# Helical recognition of the ribosomal silencing factor RsfS from *Aureispira*

Target sequence (RsfS, possibly a single domain of the protein): MSNKNIAFQKNAPHPSVLNNLIIDAIQDNKGKDIALFDMRHLEEASSDFFIICSGNSKTQISGIIKNIEQRVYETLNIRPNHSEGQQANWMLVDYFSVIVHIFSREKRAFYNLDDLWSDAKITKYDDKD

Starting binder sequence (88 residues): DKFQEIIKELIEVIKELKPKVEDDLKEDFDSALKMLEKMEKNGKSDSSSYLIYIGTIIQMVDRIAKENGDLPELIKEVKKLFRLYRKR

Modelled complex:
């Protein structure tokens, strides 16, 4: 399969590999309502991925972030550009090509975050229980 | 440039709103300020991930400002600048 656009990102892993590792890590730590927003084809946006999920507690949200960072490092030898988790109700991990936001269900709804990028190609993933 | 203008205006709006909101929302604002200050220091829009950061922060500020009945004019101008920046 030819991925000509990916050839311009030689210093970064293939987006599907990174995104799938992140999603697997979220699922393994029981993250809920997982959505991937593919913005690469929007005329108005520069190509980005955005993954959002919900956690039920501060401890779970922190654990999801920790597992993402561990899995990505073990598999791809990549550390995030930025990781912010001071408040547990809103935490993020930034891997340049993809940003992961983890919110409590309440904050995700209050900020209406799913609507912000509703023009993206959205893929929803099943919860693991 | 417009990237720096968007960052500065968001920082100003957040600093104006922060004293007026509940502690839980202050913490969300502190996280947003930390990210904005990092983007301002780096000075360049080198990564499309900054677009997602800015969009998320705009949404957060907009919802909090609306909840507190504060002035939406500045947020409206920031949203306008953000849309112009996205089209580049």
């Amino acid at each position: 399969m030819s991925n000509k656009n990916i050839a311009f990102q030689k210093n970064a892993p293939h987006p599907s590999v990174l995104n799938n590792l992140i999603i697997d890590a979220i699922q393994d730590n029981k993250g809920k309502d997982i959505a991937l927003f593919d913005m690469r084809h929007l005329e108005e946006a520069s190509s980005d991925f955005f993954i959002i999920c919900s956690g039920n507690s501060k401890t779970q949200i922190s654990g999801i972030i920790k597992n993402i960072e561990q899995r990505v490092y073990e598999t791809l030898n990549i550390r995030p550009n930025h990781s912010e988790g001071q408040q547990a109700n809103w935490m993020l991990v930034d891997y340049f090509s993809v940003i992961v936001h983890i919110f409590s269900r309440e904050k995700r709804a209050f900020y209406n975050l799913d609507d912000l990028w509703s023009d993206a190609k959205i893929t929803k993933y099943d919860d693991k229980d | 440039d417009k990237f720096q203008e968007i960052i500065k205006e968001l920082i100003e709006v957040i600093k104006e709103l922060k004293p007026k909101v509940e502690d839980d929302l202050k913490e969300d604002f502190d996280s947003a300020l930390k990210m904005l200050e990092k983007m301002e220091k780096n000075g360049k829009s080198d990564s499309s991930s900054y677009l997602i950061y800015i969009g998320t922060i705009i949404q957060m500020v907009d919802r909090i400002a609306k909840e507190n009945g504060d002035l939406p004019e500045l947020i409206k101008e920031v949203k306008k600048l953000f849309r112009l920046y996205r089209k580049r």

## The site and the starting interface

The target was the ribosomal silencing factor RsfS from *Aureispira*, a member of a protein family that binds the large ribosomal subunit and hinders its joining to the small one. No binding was measured in this work: every structure, contact and outcome described here was computed by a structure prediction model.

The site combined three surfaces of the target. A group of strands presented Phe50, His82, Glu84, Trp90, Leu92, Asp94, Ile99 and His101. A helical stretch supplied Lys107, Phe110, Tyr111, Leu113, Leu116 and Trp117, and a loop contributed Glu44, Ala45 and Ser46. The surface was therefore largely aromatic and greasy, with a few charges at its edges.

The binder met this site mainly through its helices 2 and 3. On helix 2, Asp24 and Asp28 paired with the target's Lys107, while Lys34 paired with Glu84. On helix 3, Ile52, Tyr53, Thr56, Met60 and Ile64 faced the strands and the helical stretch, and the side chains of Gln59 and Arg63 hydrogen-bonded to the target's backbone. Each design below was compared with the best one so far, called the reference, which at first was the starting binder.

## The Lys107 edge and the strand at Asp94

The first design carried the swap Asp24Gly/Leu25Ile/Lys87Leu, and it came out behind the reference in the prediction. In the reference, Asp24 on helix 2 formed a salt bridge with the target's Lys107, Leu25 grazed Tyr111, and Lys87 on helix 4 had no steady partner. The model gave no reliable placement for the new side chains. Glycine has no side chain with which to pair with Lys107, which may have contributed, but the three changes were never separated. The reference stayed as it was.

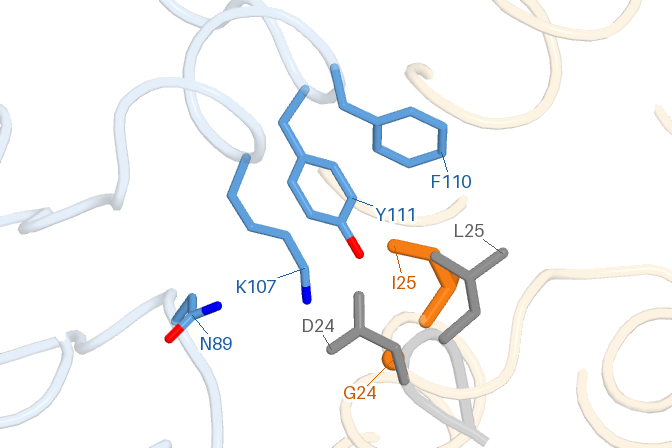
Close-up of Asp24Gly and Leu25Ile near the target's Asn89, Lys107, Phe110 and Tyr111, with old side chains in gray, new ones in orange and target residues in blue. Dashes in these pictures mark polar contacts in a single prediction; the description keeps to bonds found in a majority of the models.

The next design made the single swap Tyr53Ile, in the middle of helix 3; its predicted binding was reduced. Tyr53 had packed against the target's Leu92 and Asp94 and hydrogen-bonded to Asp94. The position of Ile53 could not be read with confidence. Isoleucine is greasy but has no polar group in its side chain, so the loss of the bond to Asp94 is a likely reason. Tyr53 was kept.

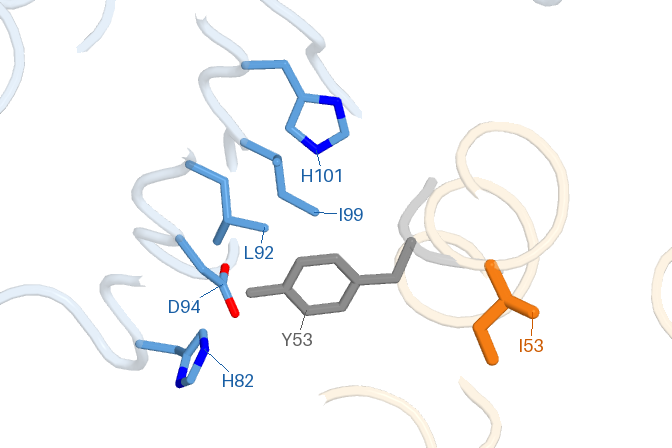
Close-up of Tyr53Ile, laid onto the pose of the earlier design, with the target's His82, Leu92, Asp94, Ile99 and His101.

## The Phe110–Tyr111 surface and the loop at Ser46

Arg63His/Glu67Arg/Phe82Leu came next, and the modelled interface deteriorated. Toward the end of helix 3, Arg63 had packed on the target's Phe110 and Tyr111 and hydrogen-bonded to the backbone of Phe110, with Glu67 resting against Phe110 as well. Phe82, on helix 4, had touched Trp117 only lightly. None of the replacements was placed dependably. Histidine is shorter than arginine and may not have kept both of Arg63's roles, though the loss belongs to the three swaps together. None was carried forward.

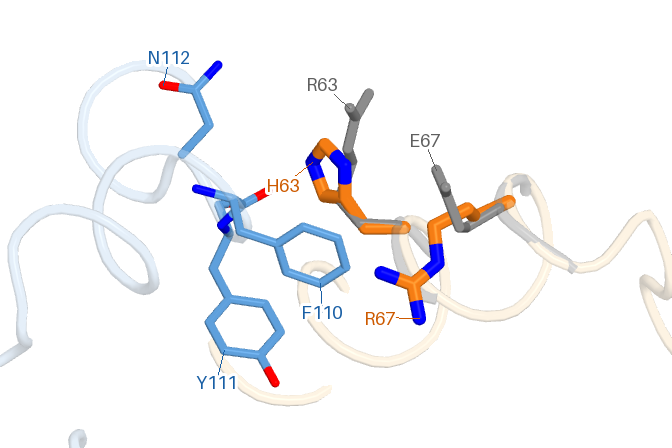
Close-up of Arg63His and Glu67Arg beside the target's Phe110, Tyr111 and Asn112.

The swap Leu51Phe, near the start of helix 3, was computed to be strongly unfavorable. Leu51 had made only slight contact with the target's Ser46 and Trp117, and the model offered no trustworthy position for Phe51. So large a drop at such a lightly used position is not explained by the contacts. Leu51 remained in the reference.

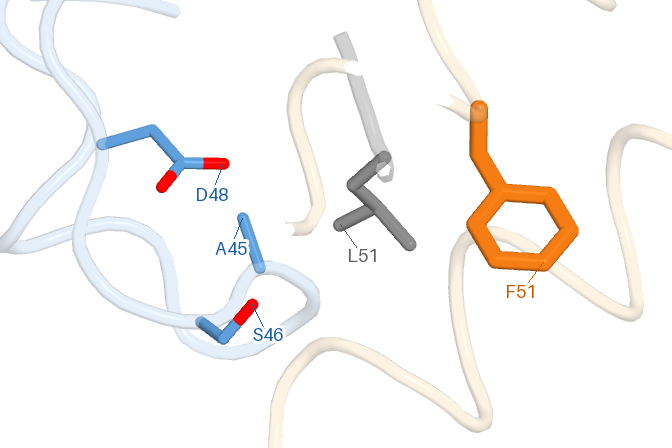
Close-up of Leu51Phe, laid onto the pose of the earlier design, with the target's Ala45, Ser46 and Asp48.

With Ile64Leu, farther along the same helix, predicted affinity fell sharply. Ile64 had packed on the target's Phe110 and Tyr111; where Leu64 would sit remained uncertain. The two side chains match in size and polarity and differ only in where they branch, so shape is the one evident candidate, and it hardly accounts for the size of the effect. The reference again went forward unchanged.

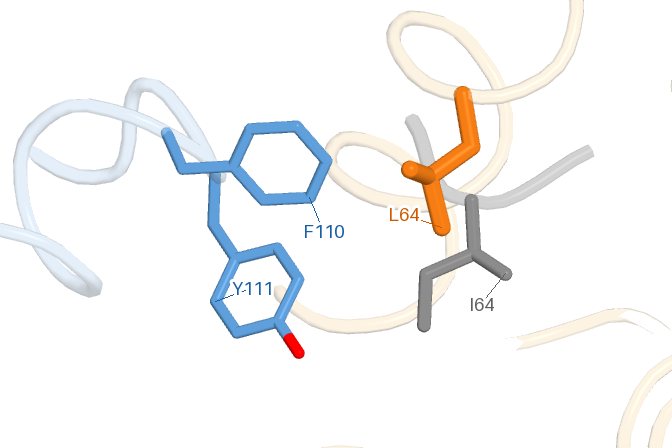
Close-up of Ile64Leu, laid onto the pose of the earlier design, with the target's Phe110 and Tyr111.

## Asp28 and the neighbouring turns of helix 2

The swap Asp28Ala left the design far behind the reference in the prediction. Asp28 had done three things at once: it formed a salt bridge with the target's Lys107, hydrogen-bonded to Tyr111 and packed against that same tyrosine. The model did not commit to a pose for Ala28. Alanine is small and uncharged and can supply neither polar contact, which probably weighed heavily. Asp28 was retained.

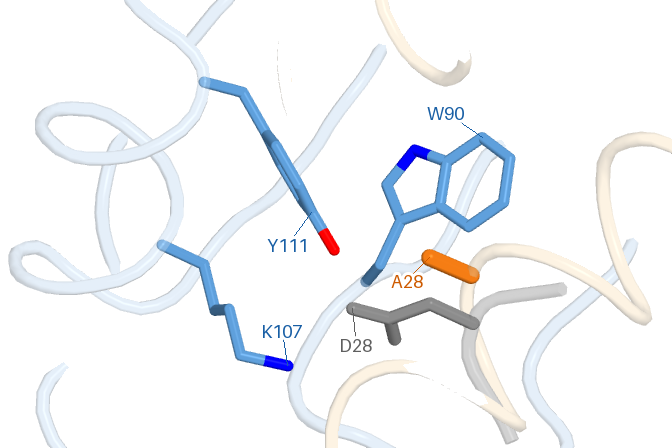
Close-up of Asp28Ala, laid onto the pose of the earlier design, with the target's Trp90, Lys107 and Tyr111.

Leu25Ile/Glu27Leu/Lys87Asn followed, and predicted binding was essentially unchanged. Ile25 brushed the target's Lys107 where Leu25 had brushed Tyr111. Leu27 lightly touched Lys58, Gln87 and Ala88, where Glu27 had found no steady partner, and position 87 remained without one. The binder's Leu51 also gained packing on Trp117. These positions lay at the margin of the interface, which fits the small effect. The swaps were not adopted.

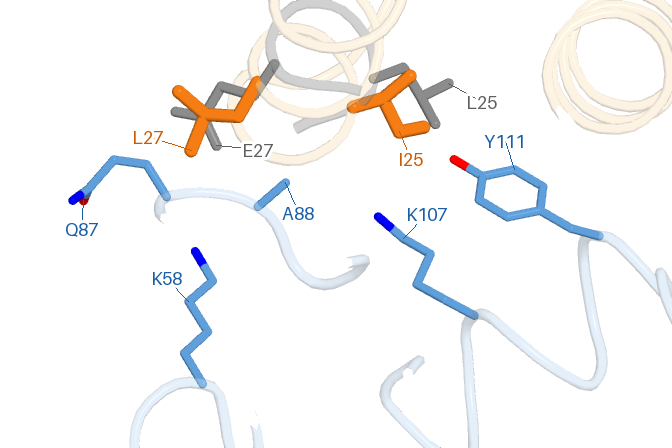
Close-up of Glu27Leu and Leu25Ile near the target's Lys58, Gln87, Ala88, Lys107 and Tyr111.

A second replacement at position 28, Asp28Ile, was again computed to be far worse than the reference. The same salt bridge, hydrogen bond and packing were at stake, and Ile28 had no dependable placement. Isoleucine restores bulk that alanine lacks but not the negative charge, so charge is the more likely requirement beside Lys107. The aspartate stayed.

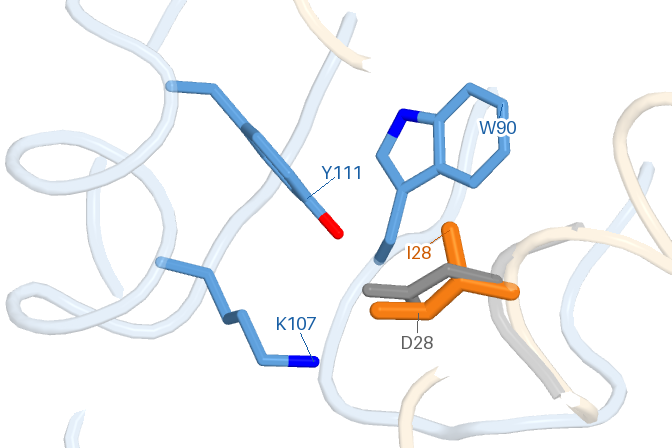
Close-up of Asp28Ile, laid onto the pose of the earlier design, with the target's Trp90, Lys107 and Tyr111.

Asp28Trp/Tyr53Val/Gln59Phe changed three contact positions together, and the modelled interface deteriorated greatly. Besides the roles of Asp28 and Tyr53 already described, Gln59 on helix 3 had hydrogen-bonded to the backbone of the target's Tyr111 and Asn112 and packed on Leu113 and Leu116. No new side chain could be located with confidence. All three replacements are nonpolar or nearly so, and the loss of polar partners may explain the fall, but the shares of the three cannot be told apart. The reference was not altered.

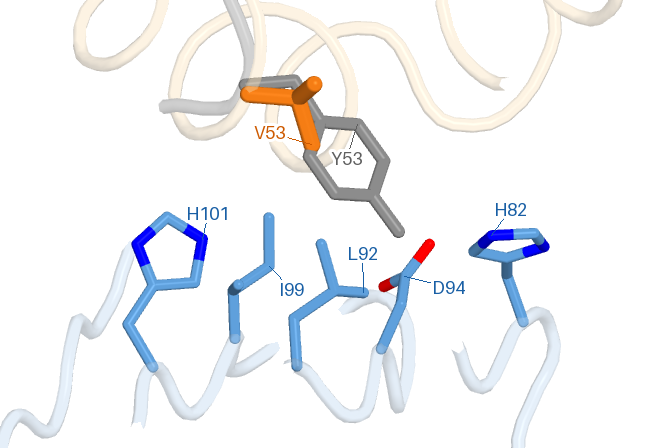
Close-up of Tyr53Val, laid onto the pose of the earlier design, with the target's His82, Leu92, Asp94, Ile99 and His101.

## The strand face from Phe50 to Glu84

Ile52Val, on helix 3, left predicted affinity about where it was. Ile52 had packed on the target's Phe50 and Ile99; Val52 kept both and also reached Trp117. Valine is only slightly smaller and equally greasy, which suits a result of this kind. Ile52 was kept in the reference.

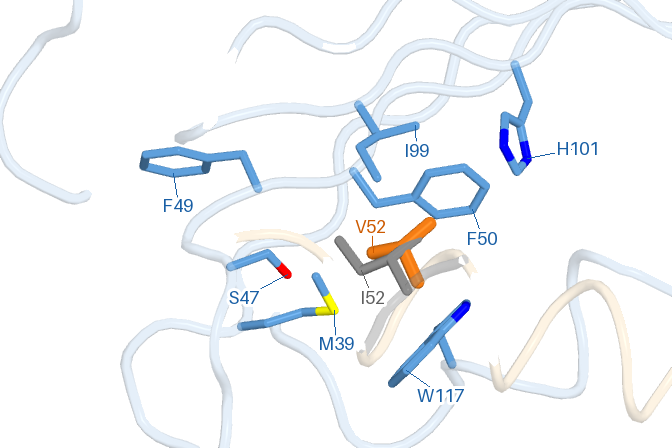
Close-up of Ile52Val among the target's Met39, Ser47, Phe49, Phe50, Ile99, His101 and Trp117.

The swap Lys38Phe, at the far end of helix 2, came out ahead in the prediction. Both side chains packed on the target's His82, so the partner did not change, while elsewhere Arg63 lost its hydrogen bond to the backbone of Phe110. An aromatic ring may simply be a better neighbour for the histidine ring than a flexible charged chain. Phe38 became part of the reference.

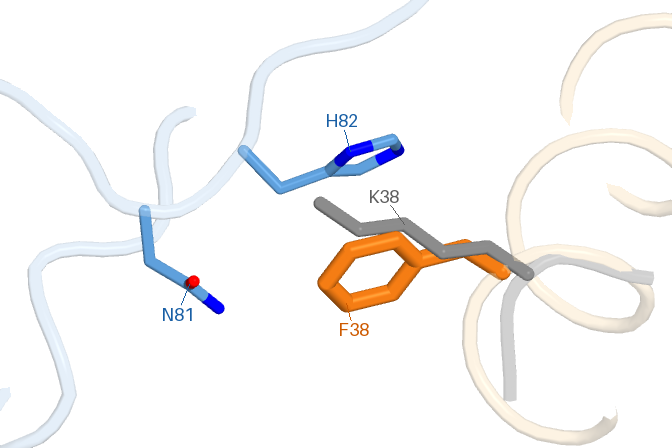
Close-up of Lys38Phe with the target's Asn81 and His82.

Ser31Thr/Lys34Arg/Ser49Ile was then made on that background, and predicted binding improved again. On helix 2, Thr31 packed on the target's Glu84 as well as Trp90, which Ser31 had already touched. Arg34 both packed on Glu84 and formed a salt bridge with it, whereas Lys34 had only packed there in this reference. On helix 3, Ser49 gave up its hydrogen bond to Asp94; Ile49 instead packed on Phe96, Val98 and Ile99, and its backbone hydrogen-bonded to the target's Asp48.

Other contacts shifted too. The binder's Ser48 gained a hydrogen bond to Asp48 and Arg63 regained its bond to the backbone of Phe110, while Tyr53 lost its packing on Leu92 and Thr56 its hydrogen bond to His101. Added greasy contact at position 49 is one plausible source of the gain, but the swaps were not tested singly. All three joined Phe38 in the reference.

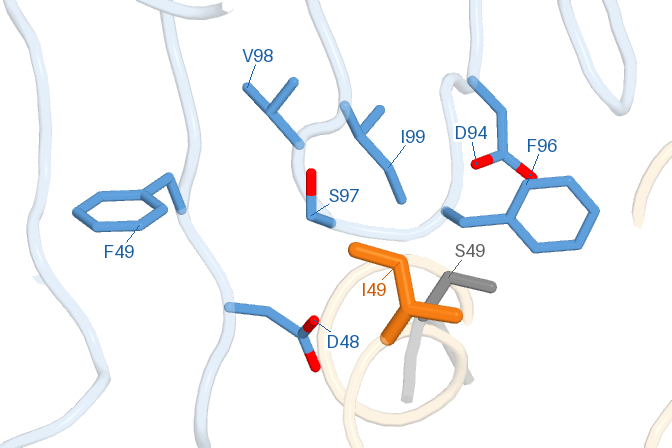
Close-up of Ser49Ile with the target's Asp48, Phe49, Asp94, Phe96, Ser97, Val98 and Ile99.

## Helix 4 and the centre of helix 3

Arg86Pro, on helix 4, was computed to be unfavorable. Arg86 had packed on the target's Trp117 and formed a salt bridge with Asp119; Pro86 held no steady contact. Several helix 2 and 3 contacts also rearranged, including the loss of Tyr53's hydrogen bond to Asp94. Proline carries no charge to pair with an acidic residue, a probable part of the loss. Arg86 was kept.

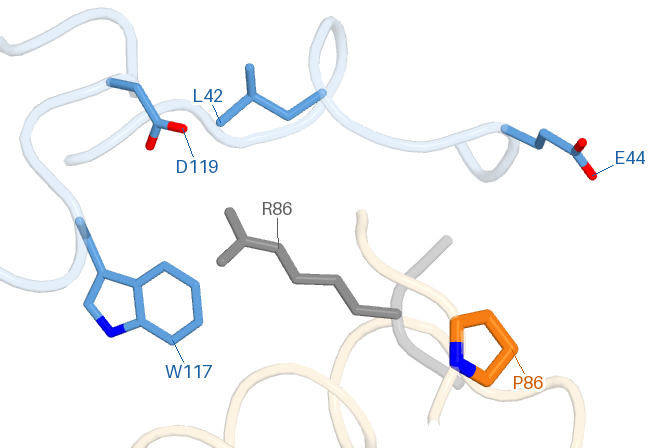
Close-up of Arg86Pro with the target's Leu42, Glu44, Trp117 and Asp119.

Position 38 was then revisited with Phe38Ile, and the design fell behind the reference in the prediction. Ile38 still packed on the target's His82, just as Phe38 had. Since isoleucine is also greasy, the difference points to the aromatic ring rather than to greasiness alone. Phe38 stayed in place.

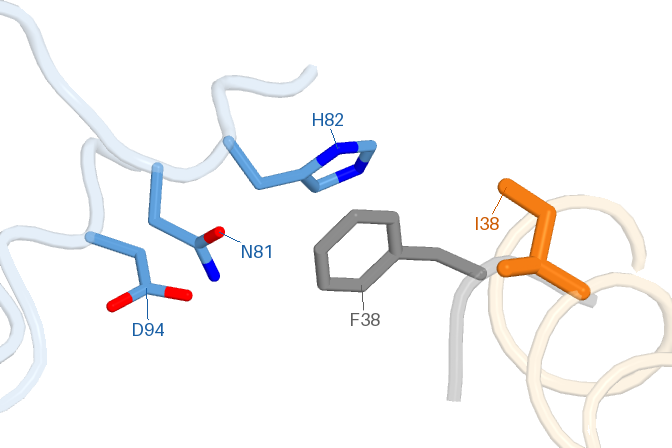
Close-up of Phe38Ile with the target's Asn81, His82 and Asp94.

With Thr56Asn, in the middle of helix 3, predicted affinity rose. Thr56 had packed on the target's Trp90, His101 and Leu113. Asn56 kept the contact with Leu113 and hydrogen-bonded to both His101 and Trp117. The amide's greater capacity for hydrogen bonding is a reasonable explanation. Asn56 was carried forward.

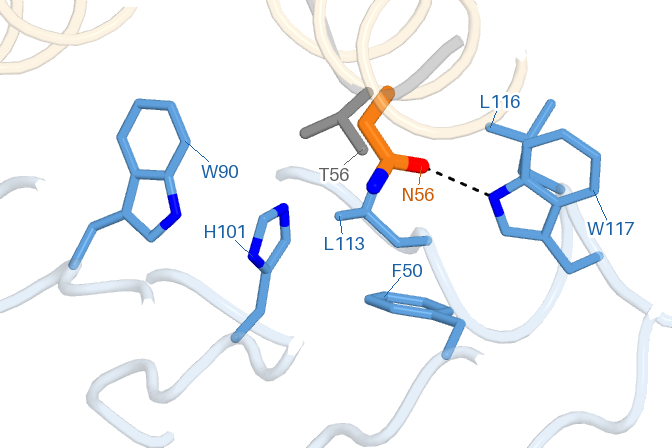
Close-up of Thr56Asn with the target's Phe50, Trp90, His101, Leu113, Leu116 and Trp117.

Leu51Tyr returned to the start of helix 3, and the prediction showed no real change. Leu51 had packed on the target's Glu44; Tyr51 kept that contact and added Ala45 and Trp117, while Thr31 lost its packing on Glu84. The gain and the loss may have offset each other. As tyrosine is no smaller than phenylalanine, bulk alone does not explain the earlier result with Phe51, although the two were tested on different backgrounds. Leu51 was left in the reference.

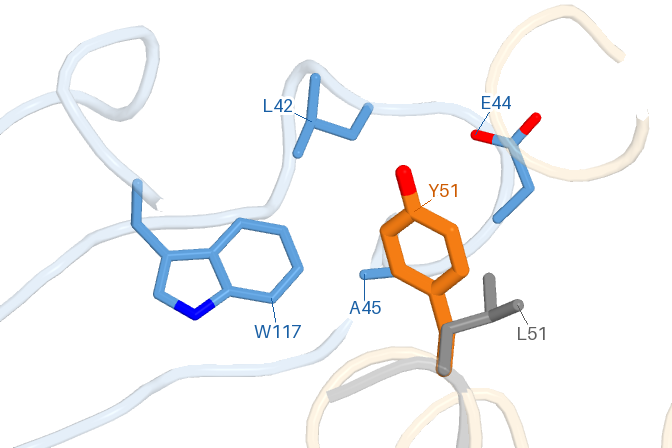
Close-up of Leu51Tyr with the target's Leu42, Glu44, Ala45 and Trp117.

The best design overall was thus the starting binder with Ser31Thr/Lys34Arg/Lys38Phe/Ser49Ile/Thr56Asn, and it was predicted to be far better than the start.

Final binder sequence: DKFQEIIKELIEVIKELKPKVEDDLKEDFDTALRMLEFMEKNGKSDSSIYLIYIGNIIQMVDRIAKENGDLPELIKEVKKLFRLYRKR

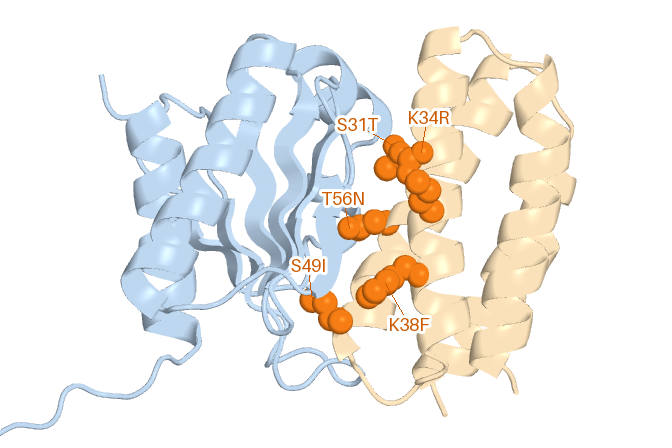
The whole final complex, with the target in pale blue, the binder in pale orange and the side chains that differ from the start shown as orange spheres.

## What this site asks of a binder

The predictions favored a negative charge on helix 2 beside the target's Lys107 and Tyr111. Asp28 was the clearest case: alanine and isoleucine each cost a great deal there, and tryptophan did no better in a combined design. Asp24 probably helps in the same way, but its loss was tested only alongside other changes. Farther along the helix, position 38 favored an aromatic side chain against His82, with phenylalanine ahead of both lysine and isoleucine. Thr31 and Arg34, facing Trp90 and Glu84, belonged to a favorable set whose members were not separated.

On helix 3, the predictions favored tyrosine at position 53, near Asp94, and asparagine at 56, where it can hydrogen-bond to His101 and Trp117. Ile64 suited Phe110 and Tyr111, and even leucine was strongly disfavored. Ile49 fitted the greasy strand around Val98 and Ile99, with the same doubt as its partners at 31 and 34. Gln59 and Arg63 are best kept for their bonds to the target's backbone, though this rests on contacts and combined swaps.

Some positions were more forgiving. Isoleucine and valine were equivalent at 52, as were leucine and tyrosine at 51, where phenylalanine nevertheless did badly for reasons the contacts do not show. On helix 4, arginine at 86 was favored over proline, and it paired with the target's Glu44 in the final model. Above all, the predictions advise against removing the charge at 28, putting a purely greasy side chain at 53, or reshaping the contact at 64.